# Fitting a nanobody to a Spiroplasma stress response protein

The target is an Asp23/Gls24 family envelope stress response protein from Spiroplasma: MLDQAAYDAINNAVVTVPGVISFANCSAKSEAEIKTSDITRAVEVLSTDVTSRVKVHIILINGVNIRDVVNEVQIRVKYELEKIEQFVRNYIVDIAVDDLEII

The starting binder is a 121-residue nanobody: DVQLQESGGGSVQAGGSLTLSCTASGLISSLYAMGWYRQAPGKERELIATIYSDGAIFYKDSVQGRFIITRDNTGDNTKSTVTLQMNRLKPEDTAVYYCNTWNATTRTFTWGQGTRVTVSS

Predicted starting complex, target first:
């Protein structure tokens, strides 16, 4: 479980990245459940004393270079999380692309 | 809508520098990110650099330290200019470079017409 400042940092980092449509519910059992605005459903967390590993589930617009978008999201999320902790805690950020949306 | 005007491309020898410019005009207050992509013949269009409305910057690893992206807004929400200073250019940087904008509210890209950059060895 992350605190609210960390969830806010992830949200702001992710929703601004070009090509990201929304968060994805990592526990979705159907296509109707997969899209979510509830970030707590989209982030999986494992923490140690000095390192936190987070996995962020997202949906991308169809047609983007997935590797480029994932890399940008990963770097931006890691930076914003480490910045709010004044670069004391290290974060390992994984990105899962759970769906592509045609618009 | 947003219109993009690109300029600055051309040919240069390896080790040289070029500056690309892109001016966004129209309804720019909702633009969260502006950036540069490039596409070499037979390859996918790849992201090079992004500059966000909050001042954050992303660079692809292959251009980090050589390329500098900057953004200059006019004071009235009507224009935003993004500049890509490309230094120590390599033949591998040869491509058509595209300015783009991302509107996070409408989930839309807007693309420039493309600017050719040729780097000869």
């Amino acid at each position: 479980m992350l605190d609210q400042a960390a969830y806010d940092a992830i949200n702001n980092a992710v929703v601004t990245v070009p090509g990201v449509i929304s968060f994805a519910n990592c526990s979705a059992k159907s296509e109707a459940e997969i899209k979510t605005s509830d970030i707590t459903r989209a982030v999986e967390v494992l923490s140690t004393d000095v390192t936190s590993r987070v996995k962020v589930h997202i949906i991308l617009i169809n047609g983007v270079n997935i590797r480029d978008v994932v890399n940008e999201v990963q770097i931006r999320v890691k930076y914003e999380l480490e910045k709010i902790e004044q670069f004391v805690r290290n974060y390992i950020v994984d990105i899962a692309v759970d769906d592509l949306e045609i618009i | 809508d947003v219109q993009l005007q690109e300029s600055g491309g051309g040919s240069v020898q390896a080790g040289g520098s070029l500056t690309l410019s892109c001016t966004a005009s129209g309804l720019i207050s909702s633009l969260y990110a502006m950036g540069w992509y490039r596409q070499a013949p037979g390859k996918e269009r790849e992201l090079i650099a992004t500059i966000y409305s909050d001042g954050a910057i992303f660079y692809k690893d292959s251009v980090q330290g050589r390329f500098i992206i900057t953004r200059d807004n006019t004071g009235d929400n009507t224009k935003s200019t993004v500049t890509l200073q490309m230094n120590r250019l390599k033949p591998e940087d040869t491509a058509v470079y595209y300015c783009n904008t991302w509107n996070a509210t409408t989930r839309t890209f807007t693309w420039g017409q493309g600017t050719r950059v040729t780097v000869s060895s």

The site spans a target loop, V17 to V20, its neighbors V15, T16 and I21, and a helix carrying D68, N71, E72, I75 and R76. Target I61, V64 and N65 lie nearby. The nanobody approaches with its three binding loops (CDRs) and part of its framework. Its residues are numbered sequentially, without an antibody scheme.

Every structure and binding verdict here comes from computation, with no experimental measurement behind it. Each round modifies the baseline, the best design so far. Changes always name binder residues.

## CDR2 and its neighbors

What happens with D54S+W102F? Binder D54 forms a salt bridge with target R76 but sits near the like-charged E80. In CDR3, W102 covers target V17, P18 and G19 and hydrogen-bonds to the V17 backbone. The predicted effect is strongly negative, and no reliable binding arrangement emerges. Serine gives up the charge and phenylalanine the ring NH, but either loss could be responsible.

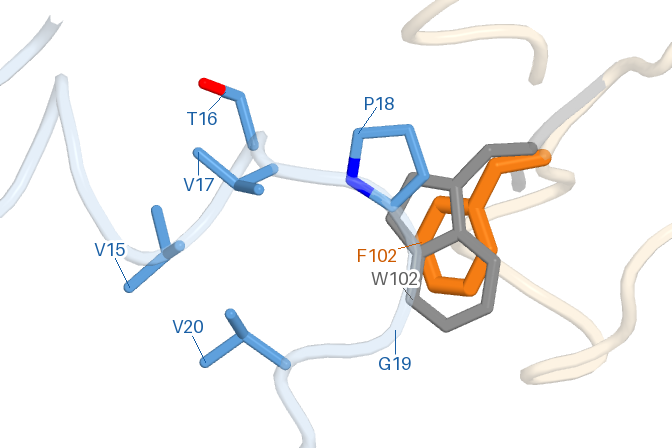
W102F, overlaid on the baseline pose beside target V15 to V20, with the old side chain gray, the new one orange and target residues blue. Only one of the repeated predictions is pictured each time, with dashes for its possible hydrogen bonds; the discussion ignores those that don't recur across predictions.

How does T50A+Y52S fare? Both CDR2 residues touch target P18 and hydrogen-bond to E72, and Y52 also reaches T16 and R76. The pair comes out far behind in the prediction, with its placement uncertain. Shrinking both probably weakens the link between the target's loop and helix.

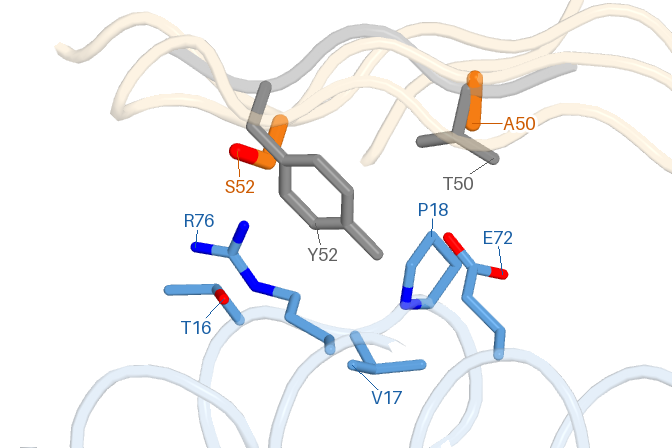
T50A+Y52S, overlaid on the baseline pose near target T16, P18, E72 and R76.

Does A56V make a difference? Binder A56 only grazes target R76. The prediction is essentially level, so the baseline stays. Valine does rest against the arginine, but this extra nonpolar contact seems to be worth little.

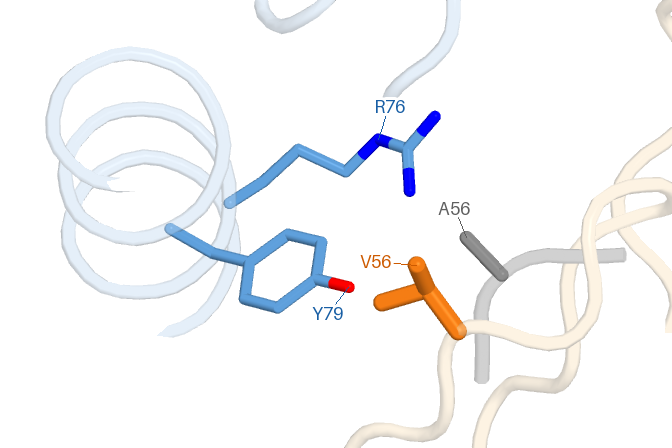
A56V beside target R76 and Y79.

What about F58Y+F109V? Binder F58 lies against E72 and I75 on the target helix, while F109 in CDR3 covers P18, G19 and V64. The predicted effect is negative. Y58 keeps the helix contacts and adds a hydrogen bond to target N71, and binder Y52 settles against E72, but V109 makes no lasting contact. The short valine is a plausible culprit, though it is not tested alone.

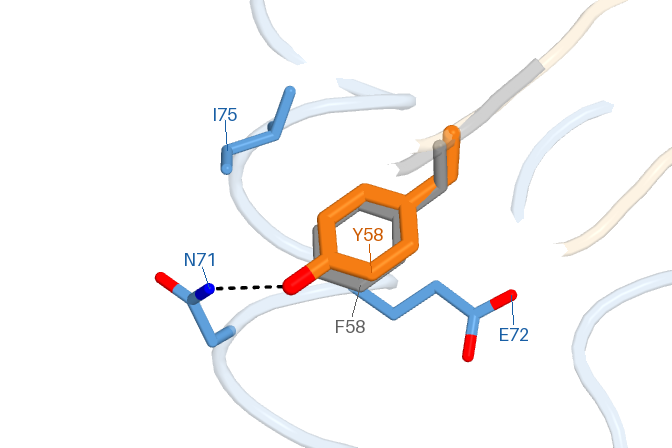
F58Y beside target N71, E72 and I75.

Is there room for A33F+Y52W? Binder A33, in CDR1, touches target P18, as does Y52 from its place between loop and helix. This variant comes out far behind in the prediction, and the model cannot place it with confidence. Two larger side chains may crowd the same proline.

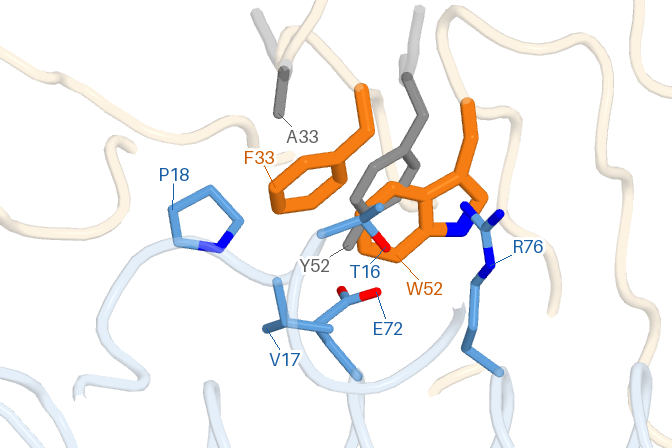
A33F+Y52W, overlaid on the baseline pose around target T16, P18, E72 and R76.

Where does Y52D+R107T lead? Binder Y52 donates a hydrogen bond to target E72, and R107 in CDR3 bonds to the backbone of V20 and I21 while leaning on I21. The predicted effect is heavily negative, leaving no dependable pose. Aspartate could repel E72, and threonine may be too short to reach the backbone.

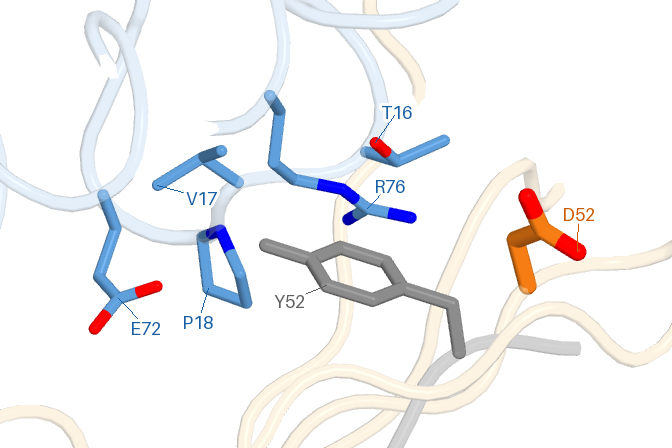
Y52D, overlaid on the baseline pose near target T16, P18, E72 and R76.

What does Y52G do by itself? It removes the whole side chain that meets target T16, P18, E72 and R76. The design comes out behind in the prediction. Glycine has no sustained contact, and although binder A56 now rests on R76, that apparently cannot make up for the ring and its hydroxyl. The starting design remains the baseline.

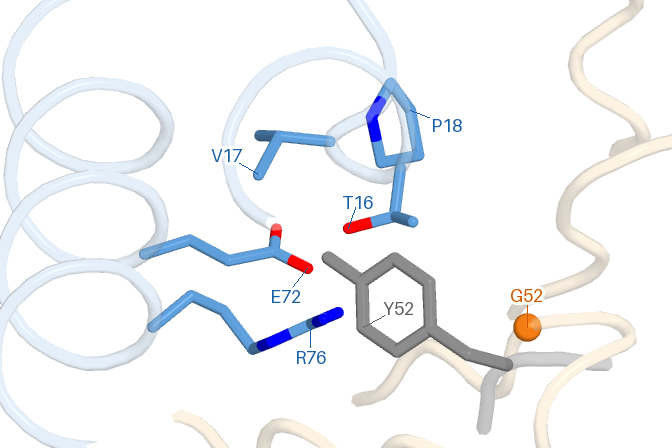
Y52G with target T16, P18, E72 and R76.

## CDR3 and the loop around P18

How does R107K compare? The binder's arginine touches target I21 and hydrogen-bonds to the V20 and I21 backbone. Here the predicted effect is positive, and R107K enters the baseline. Lysine keeps the I21 contact and the bond to V20. Its compact charged tip may fit the backbone carbonyls more easily, but the contacts alone do not explain the gain.

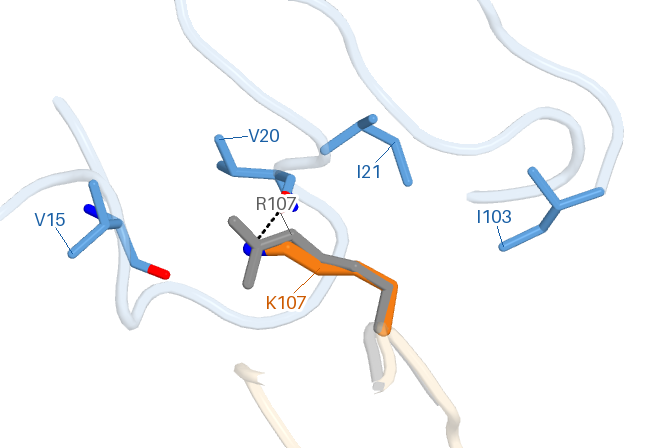
R107K among target V15, V20, I21 and I103.

What comes of A56S+F109M? Binder A56 is at the fringe of target R76, and F109 lies over P18, G19 and V64. The pair comes out ahead in the prediction, so both changes are kept. S56 hydrogen-bonds to R76, while M109 touches just P18. Elsewhere, binder R45 gains a backbone hydrogen bond to target N65, and W102 reaches I61 and bonds to the T16 backbone. The new polar contact could help, as could a flexible methionine that lets its neighbors settle.

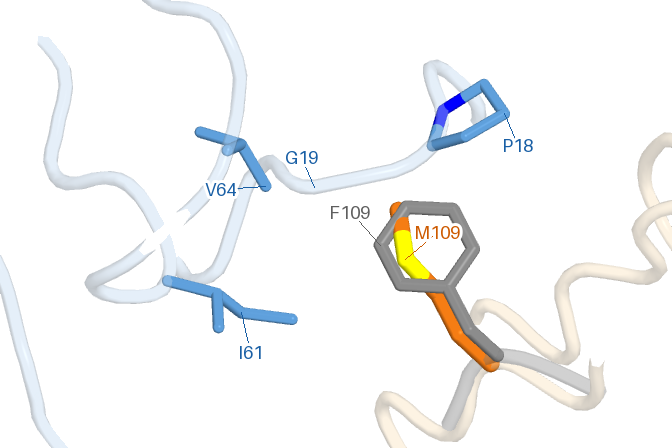
F109M near target P18, G19, I61 and V64.

What follows from Y52E+K107M? In this baseline, binder Y52 touches target T16, V17, P18 and R76 and bonds to E72, while K107 bonds to the V20 and I21 backbone. The predicted effect is sharply negative, with no trustworthy complex. Glutamate would bring acid next to acid, and methionine has lysine's length without its hydrogen-bond donor.

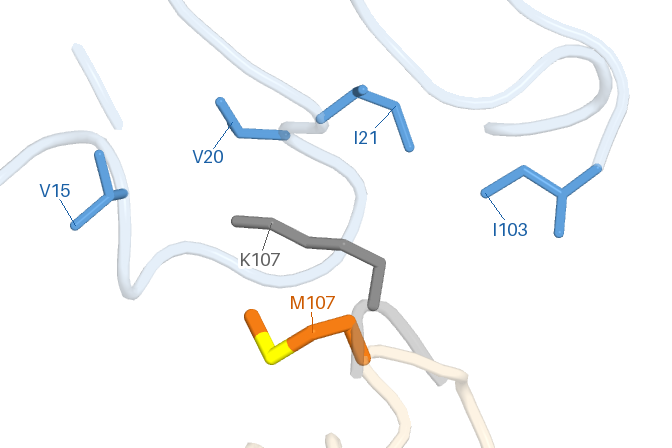
K107M, overlaid on the baseline pose among target V15, V20, I21 and I103.

And Y52S+K107S? The same tyrosine at target P18 and E72, and the same lysine at V20 and I21, both become small and polar. This version also lands far behind in the prediction and finds no convincing position. Serine can hydrogen-bond, but probably lacks the reach these positions call for.

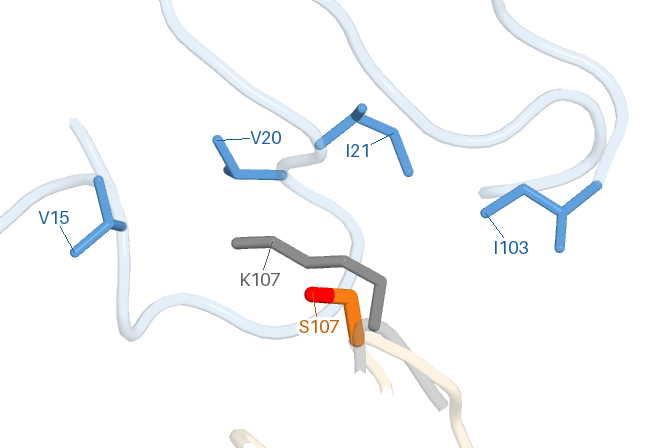
K107S, overlaid on the baseline pose near target V15, V20, I21 and I103.

How does W102F+A104R play out? Binder W102 now covers target V17 to G19 and I61 and bonds to the T16 and V17 backbone, while A104 just brushes V15 and T16. The predicted effect is strongly negative. F102 retains only P18 and G19, R104 stays peripheral, and binder T50 loses P18. The grip on the loop seems to loosen, with the arginine offering nothing in return.

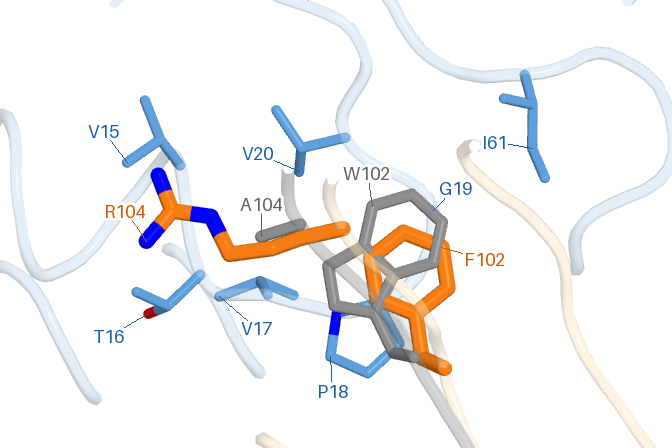
W102F+A104R alongside target V15 to V20 and I61.

What is the effect of K107M+M109Q? Binder K107 holds the target backbone at V20 and I21, and M109 rests on P18. The design falls far behind in the prediction, its docking unresolved. A likely reading is that polarity is misplaced at both sites: the backbone loses a donor and the proline loses a nonpolar neighbor.

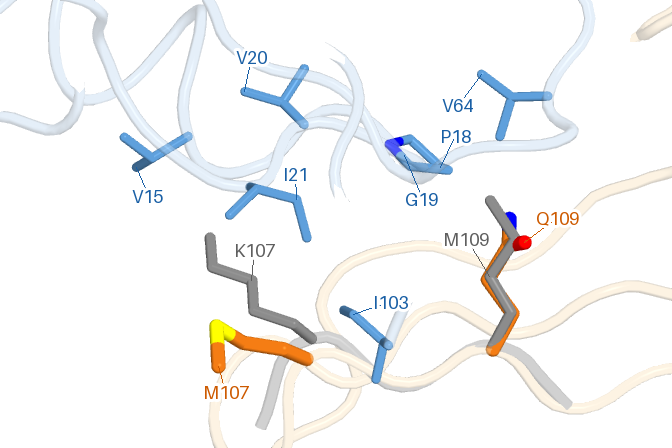
K107M+M109Q, overlaid on the baseline pose near target P18, V20, I21 and V64.

## Around E72 on the target helix

What does F58K bring to the helix? The binder's phenylalanine lies across target N71, E72 and I75. The predicted effect is large and negative. K58 forms a salt bridge with E72, and binder Y52 leans on that glutamate too, but the N71 and I75 contacts vanish. Binder T50 also loses P18 and its bond to E72, and Y52 loses V17. The salt bridge appears to be poor payment for the aromatic surface and the disturbed neighbors.

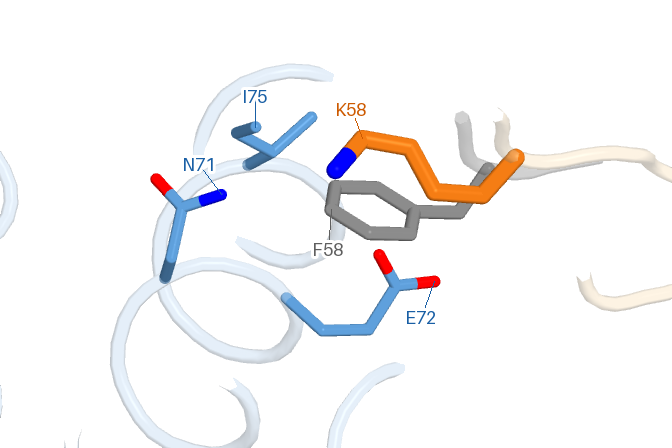
F58K against target N71, E72 and I75.

Where does T50H+W102F land? Binder T50 touches target P18 and bonds to E72, while W102 covers the loop and I61 and bonds to the loop's backbone. The pair comes out ahead in the prediction and joins the baseline. H50 keeps threonine's contacts and also lies against E72. F102 covers T16, V17 and P18 without hydrogen bonds, binder M109 reaches I61, and binder E44 nestles against N65. Since W102F was also in two losing pairs, its value may depend on its company. Histidine perhaps fills space that suits the smaller ring, though neither change is isolated.

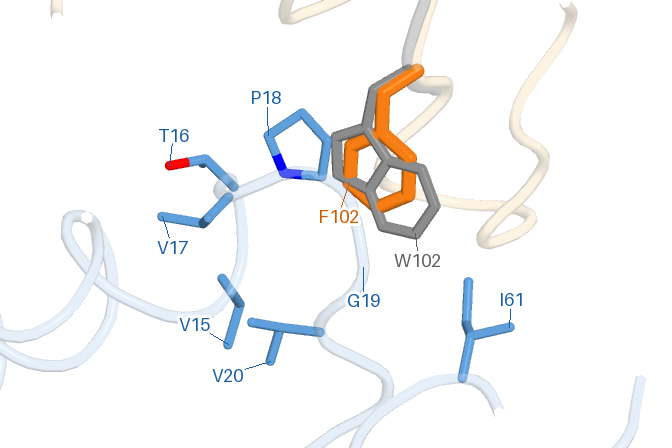
W102F beside target V15 to V20 and I61.

How does Y52E behave alone? The binder's tyrosine still touches target T16, P18 and R76 and bonds to E72. The variant comes out far behind in the prediction. E52 keeps T16 and forms a salt bridge with R76, but it leaves P18 and sits close to the negative E72. Binder K107 gains contact with V20, yet A33 loses P18, S56 its bond to R76, and E44 its close fit with N65. Repulsion and the missing ring probably outweigh the new charge pair.

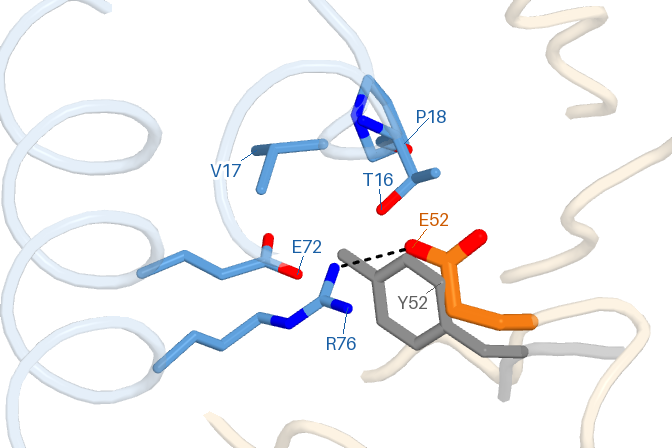
Y52E among target T16, P18, E72 and R76.

What about Y32F+F58W? Binder Y32, in CDR1, touches target T16, and F58 rests on E72 and I75. The predicted effect is negative, and neither change is kept. Both new rings preserve those contacts and W58 adds a hydrogen bond to N71, while binder M109 loses I61. A bulkier ring might shift the binder, but the contacts offer no clear explanation.

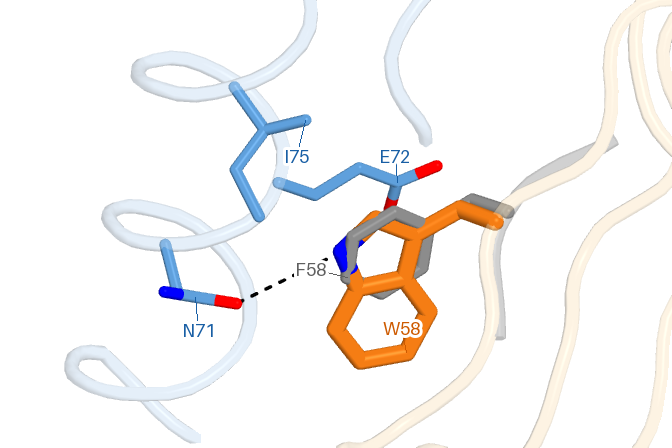
F58W next to target N71, E72 and I75.

## What this target wants

The best design carries T50H+A56S+W102F+R107K+F109M. It comes out far ahead of the start in the prediction, with a confidently modelled interface.

Its sequence is: DVQLQESGGGSVQAGGSLTLSCTASGLISSLYAMGWYRQAPGKERELIAHIYSDGSIFYKDSVQGRFIITRDNTGDNTKSTVTLQMNRLKPEDTAVYYCNTFNATTKTMTWGQGTRVTVSS

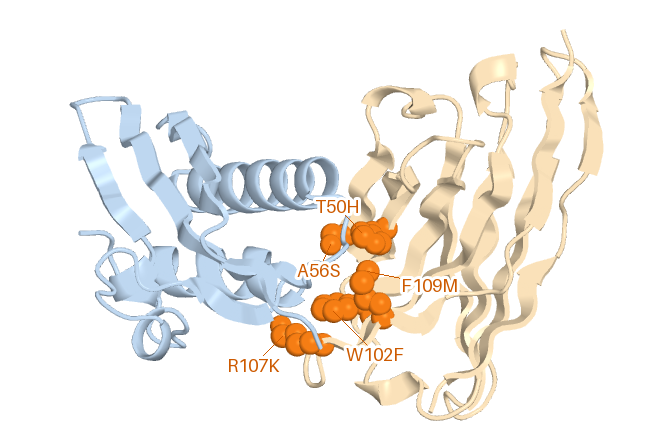
The final complex, with the target pale blue, the binder pale orange and side chains that differ from the start shown as orange spheres.

The predictions favor surrounding target P18 with rings and nonpolar side chains, here binder A33, H50, Y52, F102 and M109. H50 and Y52 also hydrogen-bond to E72, tying the loop to the helix. Tyrosine at 52 is the best-supported choice, since every variant replacing it falls behind, including both single changes.

Along the helix, the models favor phenylalanine at binder 58, against target E72 and I75, and serine at 56, bonding to R76. At 107 they favor a long, positive donor, with lysine reaching the target backbone at V15 and V20. Binder framework residues E44, R45 and L47 complete the interface at N65 and D68. The choices at 50, 56, 102 and 109 arrive in pairs and are best treated that way.

The predictions argue against an acid at 52, lysine at 58, and combinations that strip the charge from 107 or add bulk at both 33 and 52. A new salt bridge or hydrogen bond is no guarantee of stronger predicted binding, especially when it costs contact with P18.